Side-chain replacements in a minibinder for holo-[acyl-carrier-protein] synthase

The target was holo-[acyl-carrier-protein] synthase from Pseudomonadota: MIDDILGLGCDILEVDRLEGLLRKGRDVFIKRVLTTAEIDEYERRSDKSAIRGTLFVATRYCAKEAFSKAMGTGVGAHFSFQDLSVLNSDSGAPVLVYSERLENWLQSRRAQAKISISDEQNYVIATVILYSKQ

The starting binder was: SEEEEEELEEKMEKIMDKLMKKLDKALKDVFKKGRKHAKKGGGKRMSEKEVEAIYMKKVKKLLKIFKEENEEELKN

In silico complex, binder last:
């Protein structure tokens, strides 16, 4: 059960560095990183404040990088930013929603994912563990 | 049975949630130590790579401990 850890990925990002990336092409970056479902939530948070919108993008970018590392593939031919939506339940806990191809990839390995997302001072940190439900 | 499978899945979910909470605490400890070091030496804030290296070492250690502890529990 737990000894079937399939992968572990972590990504850490300084928020100031992300802000610099966004200044170079905010709309292009948002459309590349966020899915349609995530864009709706991004817009709601941005309407409340610019920093909330920026943190939403930062956490999702970081989460998806961590997920790709846990898969062992990185972002590329097997995983794109559009394959994963990181949403929130009513309680605020992260909820992962997968594209068909990522769902198939996970199912072929009987894999499940757990994710932790945190913002600490000027950092966003995401940790993803893939494990087998055997 | 379906009830036994559902019970095991709930147990596994709780175990993984506990692990994730311990990972969050490990991260806060890394940042707490970094703040203490910076204040004493007037040093720079740790880089992303420095934080990642320290955190991942702690994560791997926690995973090993959790694996050992939960293998015993799940055998029952």
């Amino acid at each position: 059960m737990i000894d079937d850890i399939l992968g572990l990925g972590c990504d850490i990002l300084e928020v100031d560095r992300l802000e610099g990336l966004l200044r170079k092409g905010r709309d292009v970056f948002i459309k590349r990183v966020l899915t349609t479902a995530e864009i709706d939530e991004y817009e709601r948070r941005s309407d409340k404040s610019a920093i909330r919108g920026t943190l939403f993008v930062a956490t999702r970018y970081c989460a998806k990088e961590a997920f790709s590392k846990a898969m062992g593939t990185g972002v590329g031919a097997h995983f794109s930013f559009q394959d994963l939506s990181v949403l929130n339940s009513d309680s605020g806990a992260p909820v992962l929603v997968y594209s068909e191809r990522l769902e198939n990839w996970l199912q072929s390995r009987r894999a499940q994912a757990k994710i932790s997302i945190s913002d600490e001072q000027n950092y966003v940190i995401a940790t993803v563990i893939l494990y087998s439900k055997q | 049975s379906e009830e036994e499978e559902e019970e095991l899945e709930e147990k596994m979910e709780k175990i993984m949630d506990k692990l994730m909470k311990k990972l969050d605490k490990a991260l806060k400890d890394v940042f707490k130590k970094g703040r203490k070091h910076a204040k004493k030496g007037g040093g720079k804030r740790m880089s992303e790579k420095e934080v990642e290296a320290i955190y991942m070492k702690k994560v791997k250690k926690l995973l090993k401990i959790f694996k050992e502890e939960n293998e015993e529990e799940l055998k029952n």

All structures and outcomes here were computed, not measured, with each effect judged by comparing predicted interfaces.

Variant 1. After Met16→Leu, the binder was predicted to hold the target more loosely than the running best, here the starting design. Met16, in the binder's first helix, had rested against the target's Lys114, Ile129 and Tyr131. Leucine kept Lys114 and Tyr131 but lost Ile129, which suggested that methionine's longer, flexible chain suited this site. The methionine stayed.

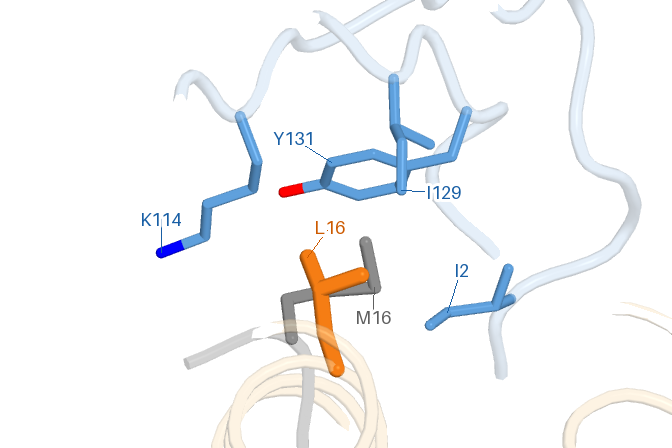
Met16→Leu, with the old side chain in gray, the new one in orange, and the target's Ile2, Lys114, Ile129 and Tyr131 in blue. Only one of the repeated predictions is pictured each time, with dashes for its possible hydrogen bonds; the discussion ignores those that don't recur across predictions.

Variant 2. Introduced into the second helix, Glu48→Leu compromised the predicted affinity. The glutamate had lain against the target's Leu13 and Glu14, with a hydrogen bond to the Glu14 backbone and a salt bridge to Arg17. Leucine touched Ile12, Glu14 and Tyr123 but could form neither polar bond. Those bonds apparently outweighed any repulsion from Glu14, and Glu48 was retained.

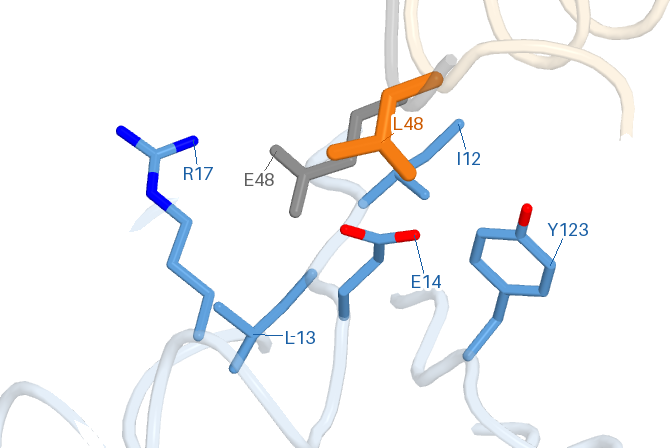
Glu48→Leu beside the target's Ile12, Leu13, Glu14, Arg17 and Tyr123.

Variant 3. In the Met16→Ser variant, the binder's modelled hold on the target was much weaker, and the replacement was dropped. The complex could not be placed reliably, so no new contacts could be read. A small, polar serine presumably could not cover the surface that methionine had occupied on the target's Lys114, Ile129 and Tyr131.

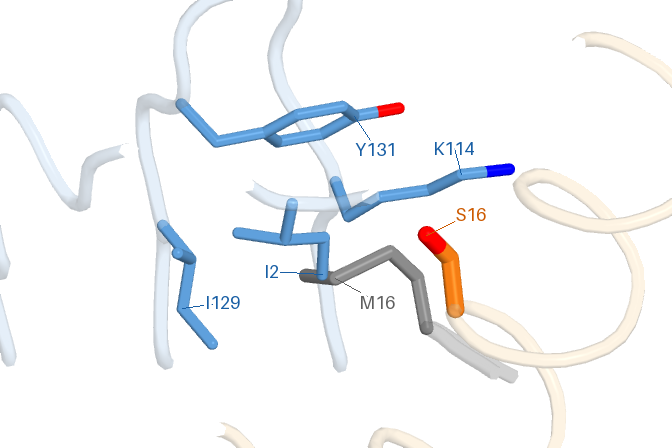
Met16→Ser with the target's Ile2, Lys114, Ile129 and Tyr131.

Variant 4. For Met20→Leu, the computed consequence for complex formation was little or no difference. This first-helix position still met the target's Lys114 and Ile115, and exchanged Ser116 for Ile129. Meanwhile the binder's Met16 lost Lys114 and Ile129, and its Tyr55 lost Ile125. Leucine seemed a workable hydrophobic substitute, but the running best kept methionine.

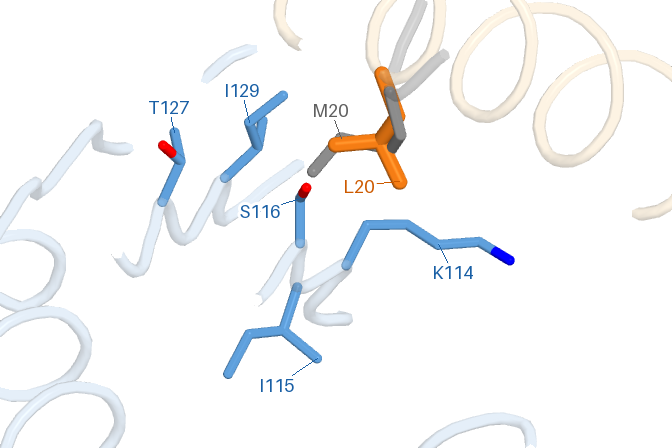
Met20→Leu among the target's Lys114, Ile115, Ser116, Thr127 and Ile129.

Variant 5. Swapped into the running best, Leu74→His did not appreciably alter predicted binding. Near the end of the second helix, histidine leaned on the target's Met1 just as leucine had. The binder's Met12 picked up the target's Lys133, while its Met16 let go of Ile129. This outlying position appeared to tolerate a more polar residue, though the replacement was not adopted.

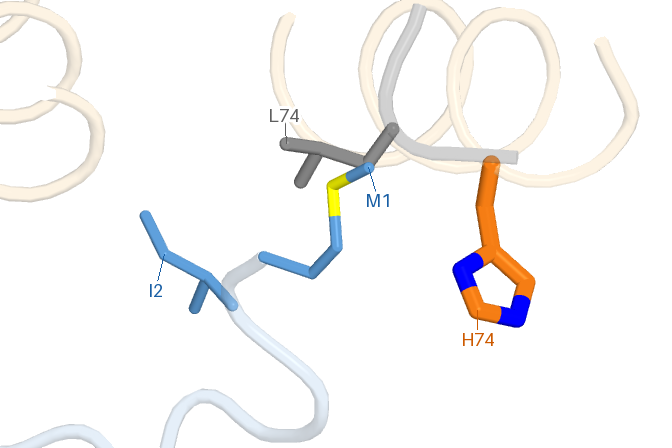
Leu74→His near the target's Met1 and Ile2.

Variant 6. After Leu27→Arg, the binder was expected to hold on about as tightly as the running best. Arginine preserved the first-helix leucine's contacts with the target's Ser118 and Ile125, and added a hydrogen bond to Ser118 and a salt bridge to Glu120. The cost of taking a long, charged side chain out of water may have cancelled those additions. Leucine remained.

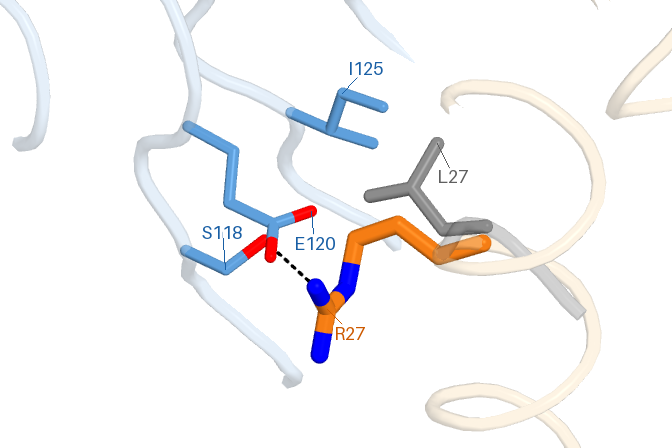
Leu27→Arg facing the target's Ser118, Glu120 and Ile125.

Variant 7. Introduced next door, Lys28→Arg conserved the predicted affinity. Lysine had only grazed the target's Glu120, and arginine found no lasting partner. Exchanging one positive side chain for another at the margin of the interface seemed to matter little, and the running best stood.

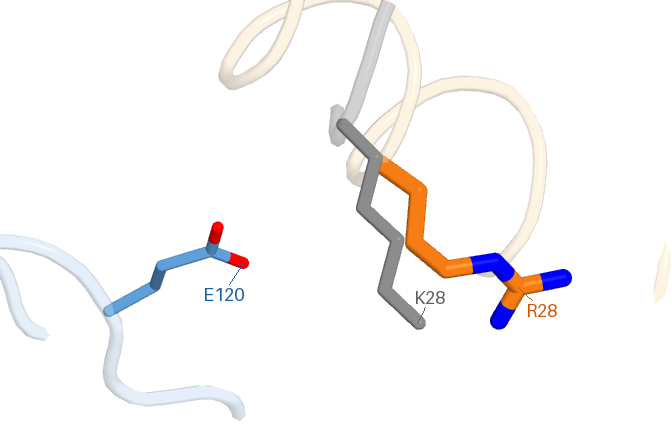
Lys28→Arg and the target's Glu120.

Variant 8. In the Glu71→Asp variant, the computed hold on the target was essentially unchanged. Glutamate, late in the second helix, had rested on the target's Ile2, whereas the shorter aspartate only brushed Met1 and Ile2. The binder's Lys67 gained a salt bridge to the target's Asp3, and its Val51 lost Tyr123. These shifts may have balanced out, and Glu71 stayed.

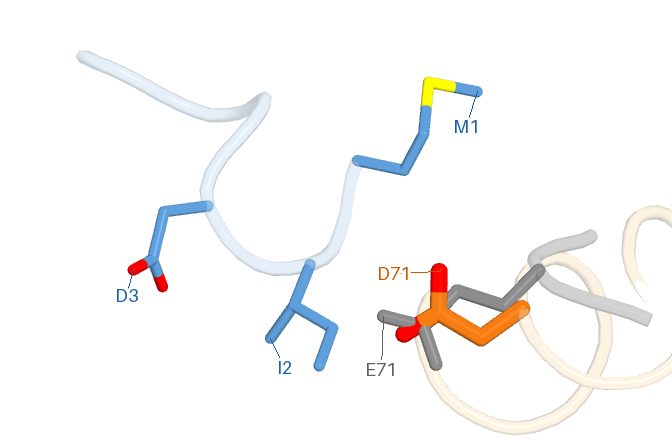
Glu71→Asp beside the target's Met1, Ile2 and Asp3.

Variant 9. For Met20→Tyr/Lys67→Tyr/Glu71→Val, the predicted consequence was a loss of binding, and no trustworthy arrangement of the complex emerged. Methionine had lain along the target's Lys114, Ile115 and Ser116, while the lysine and glutamate had both touched Ile2. A rigid ring at position 20 might have crowded the target's strand, but no single replacement could be blamed. All three were discarded.

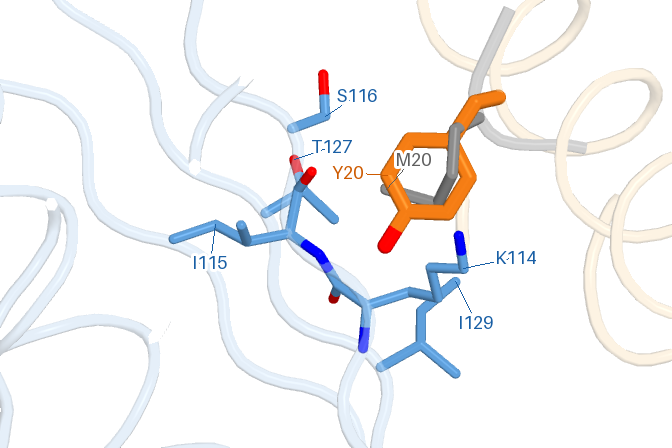
The Met20→Tyr replacement with the target's Lys114, Ile115, Ser116, Thr127 and Ile129.

Variant 10. Swapped into the loop between the helices, Gly41→His boosted predicted binding and gave a new running best. Neither residue made a persistent contact with the target, so contacts did not explain the gain. Replacing a flexible glycine might have restricted the loop's shape, but that remained conjecture.

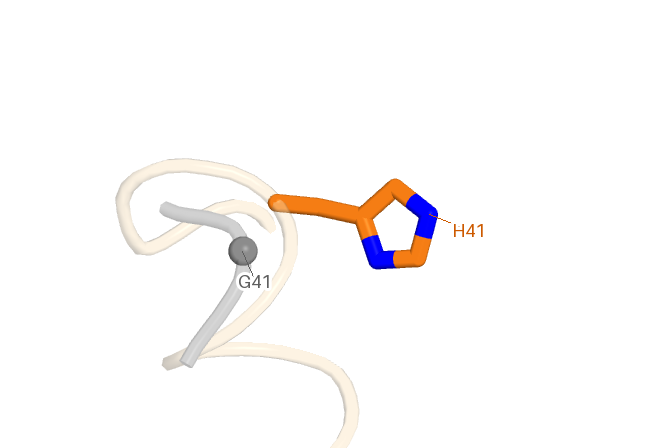
Gly41→His, with the old binder laid onto the new pose and no target residue close enough to be drawn.

Variant 11. After Leu74→Tyr, the modelled binder held the target about as tightly as the running best, which now carried His41. Leucine had touched the target's Met1, and tyrosine settled against nothing. Together with the earlier histidine, this suggested that little depended on that contact. Leu74 was left in place.

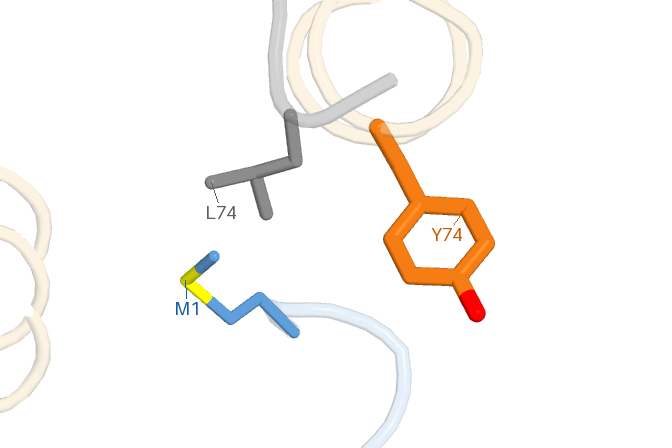
Leu74→Tyr near the target's Met1.

Variant 12. Introduced into the second helix, Tyr55→Phe lowered the expected affinity and was not kept. Tyrosine had lain across the target's Cys10, Ile125 and Thr127, hydrogen bonding to Thr127. Phenylalanine, which lacks the hydroxyl, retained only Cys10, although the binder's Glu9 gained a salt bridge to the target's Lys133. The ring may have fitted less well here, with nothing nearby making up for the lost contacts.

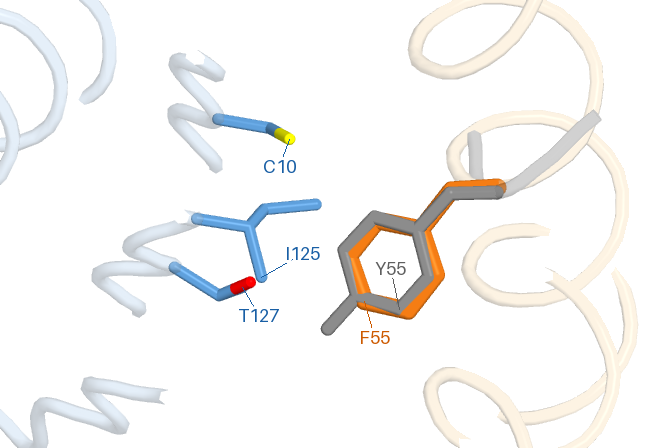
Tyr55→Phe with the target's Cys10, Ile125 and Thr127.

Variant 13. In the Tyr55→Thr variant, the predicted hold was about the same as that of the running best. Threonine also kept only the target's Cys10, without the hydrogen bond to Thr127. This time, however, the binder's Leu23 reached the target's Ser116 and Thr127, and its Val30 reached Ile125. The smaller side chain plausibly let the first helix cover that surface, which phenylalanine had not allowed. The hydrogen bond thus appeared replaceable, although Tyr55 stayed.

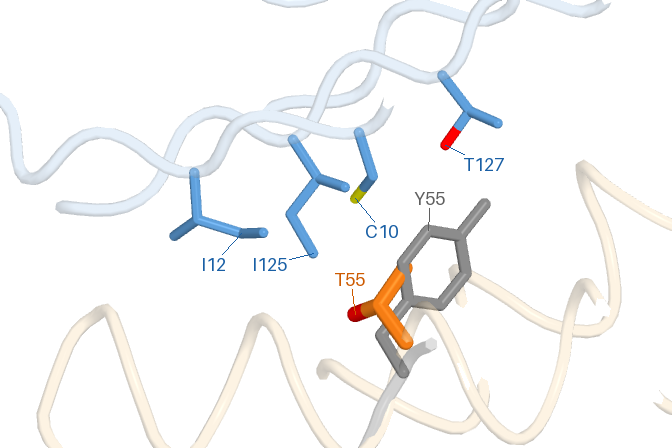
Tyr55→Thr with the target's Cys10, Ile12, Ile125 and Thr127.

Variant 14. For Gly34→Ala, the computed consequence for complex formation was a gain, and this variant became the running best. Glycine, in the first helix, had made no regular contact, while alanine's methyl group just reached the target's Tyr123. So light a touch might not account for the whole effect. Alanine also favors a helix more than glycine does, and may have steadied this segment.

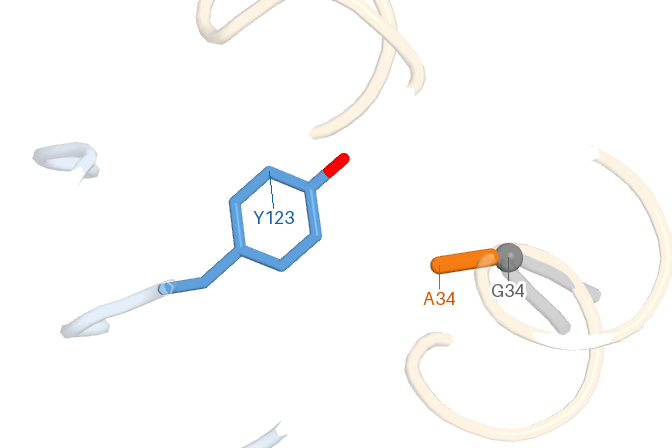
Gly34→Ala beside the target's Tyr123.

Variant 15. Swapped into the first helix, Asp17→Glu left predicted binding much as it was. Aspartate had formed a salt bridge with the target's Lys114, and the longer glutamate, despite its identical charge, held no stable contact. The bridge probably contributed little, as often happens where charges are exposed to water. Asp17 was retained.

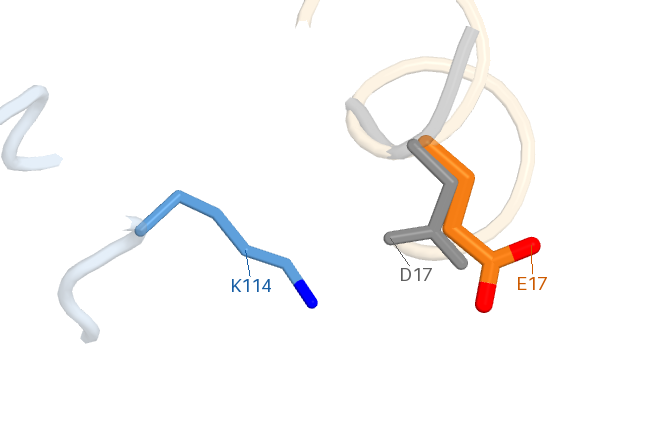
Asp17→Glu and the target's Lys114.

Variant 16. After Leu63→Ala, the binder was predicted to hold on more loosely than the running best. This second-helix leucine had only skimmed the target's Leu8 and Ile129, and alanine skimmed Ile5 and Leu8. The binder's Met20 gained the target's Ile129, while its Glu52 met Cys10 and came near the like-charged Asp11. That repulsion, or poorer packing between the binder's helices, might have been responsible, but the contacts gave no clear answer. Leucine stayed.

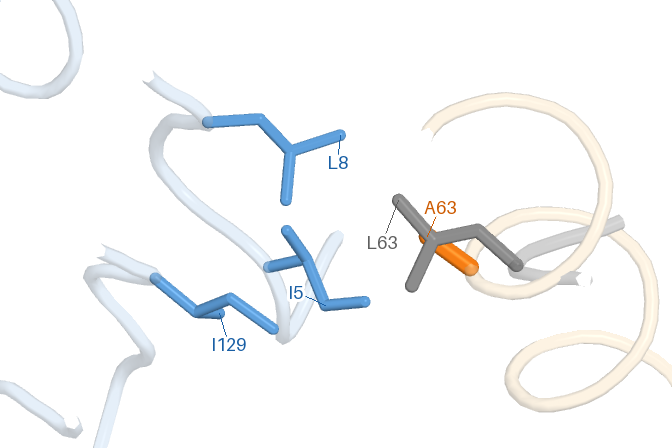
Leu63→Ala near the target's Ile5, Leu8 and Ile129.

Variant 17. Introduced together, Met12→Arg/Asp17→Asn/Glu71→Asn roughly conserved the computed affinity. Methionine had rested on the target's Asp4 and Tyr131; arginine instead met Met1, Ile2 and Lys133 and hydrogen bonded to the Met1 backbone. The neutral Asn17 gave up the salt bridge to the target's Lys114, and position 71 had no firm partner before or after.

Elsewhere, the binder's Glu9 gained a hydrogen bond to the target's Gln112 while its Glu13 lost one to Tyr131. Its Met16 traded Ile5 and Ile129 for Ile2, and its Leu63 settled onto Leu8. This end of the interface seemed able to rearrange at little net cost, and none of the replacements was carried forward.

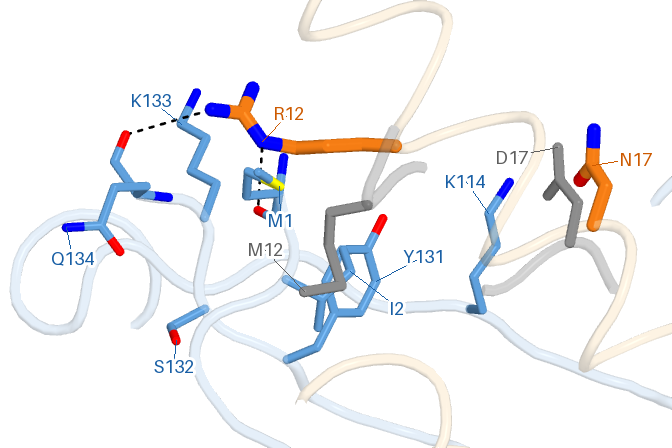
Met12→Arg/Asp17→Asn with target residues including Met1, Ile2, Lys114, Tyr131 and Lys133.

Variant 18. In the Phe31→Tyr variant, the binder's predicted hold was stronger, making it the running best. The first-helix ring kept its contacts with the target's Ser118, Glu120 and Ile125, and tyrosine added hydrogen bonds to both the side chain and the backbone of Ser118. The gain plausibly came from a hydroxyl finding polar partners without disturbing the ring's packing.

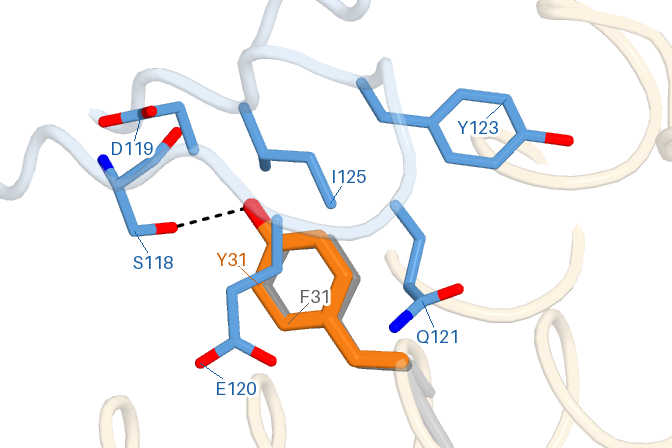
Phe31→Tyr with target residues including Ser118, Glu120, Tyr123 and Ile125.

Variant 19. For Leu27→Ala/Tyr31→Phe/Asn70→Leu, the modelled consequence was a gain in binding, and all three were kept. Alanine still touched the target's Ile125. The restored phenylalanine gave up the hydrogen bonds to Ser118 but spread over Asp119 and Tyr123 as well as Ser118, Glu120 and Ile125. Position 70, in the second helix, stayed clear of the target.

The binder's Leu23 gained the target's Thr127, its Asp24 hydrogen bonded to Ser118, and its Ala34 settled against Tyr123. Farther back, its Met12 lost Asp4 and Tyr131, and its Glu13 lost a salt bridge to Lys114. A smaller residue at position 27 may have let the helix reseat, with Asp24 taking over at Ser118, but no replacement could be credited alone.

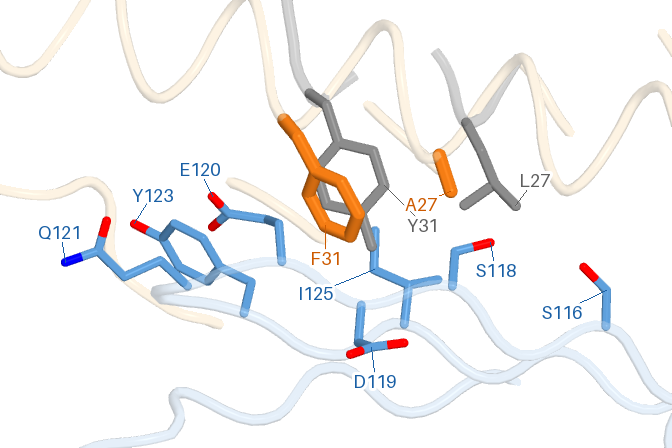
Tyr31→Phe/Leu27→Ala with target residues including Ser118, Asp119, Glu120, Tyr123 and Ile125.

That last variant was the overall best, with a confidently modelled interface and predicted binding far better than at the start. It carried Leu27→Ala/Gly34→Ala/Gly41→His/Asn70→Leu, and its sequence was: SEEEEEELEEKMEKIMDKLMKKLDKAAKDVFKKARKHAKKHGGKRMSEKEVEAIYMKKVKKLLKIFKEELEEELKN

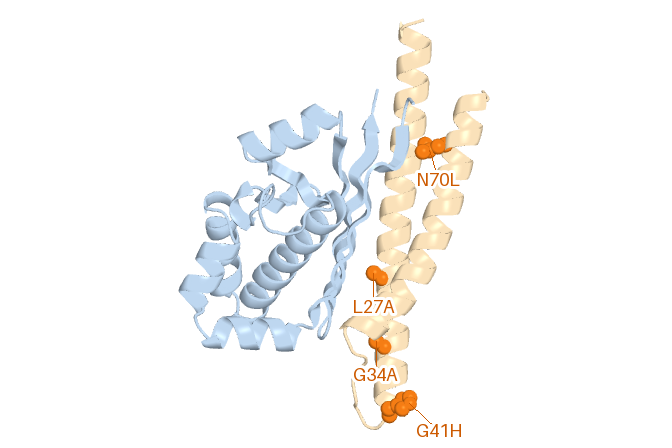
The whole final complex, with the target in pale blue, the binder in pale orange and the side chains that differ from the start as orange spheres.

What the predictions favored against this target was two helices laying mostly hydrophobic side chains across its strands. On the binder's first helix, that meant methionine at 16 against the target's Lys114 and Tyr131, methionine or leucine at 20, and Leu19 and Leu23 over the target's Ile129 and Thr127. They favored an aromatic ring at binder position 31, near the target's Ser118 to Ile125, with alanine at 34. Tyrosine was preferred at 31 alongside Leu27, while phenylalanine served in the best design alongside Ala27 and Leu70. In the loop, histidine at 41 was preferred to glycine, for reasons that stayed unclear.

On the binder's second helix, the predictions favored Glu48, bonded to the target's Arg17 and the backbone of its Glu14, along with leucine at 63 and tyrosine at 55, where threonine was tolerated. They argued against leucine or serine at 16, leucine at 48, phenylalanine at 55 and alanine at 63. The replacements tried at binder positions 17, 28 and 74 made little difference, and an extra salt bridge was no guarantee of tighter predicted binding.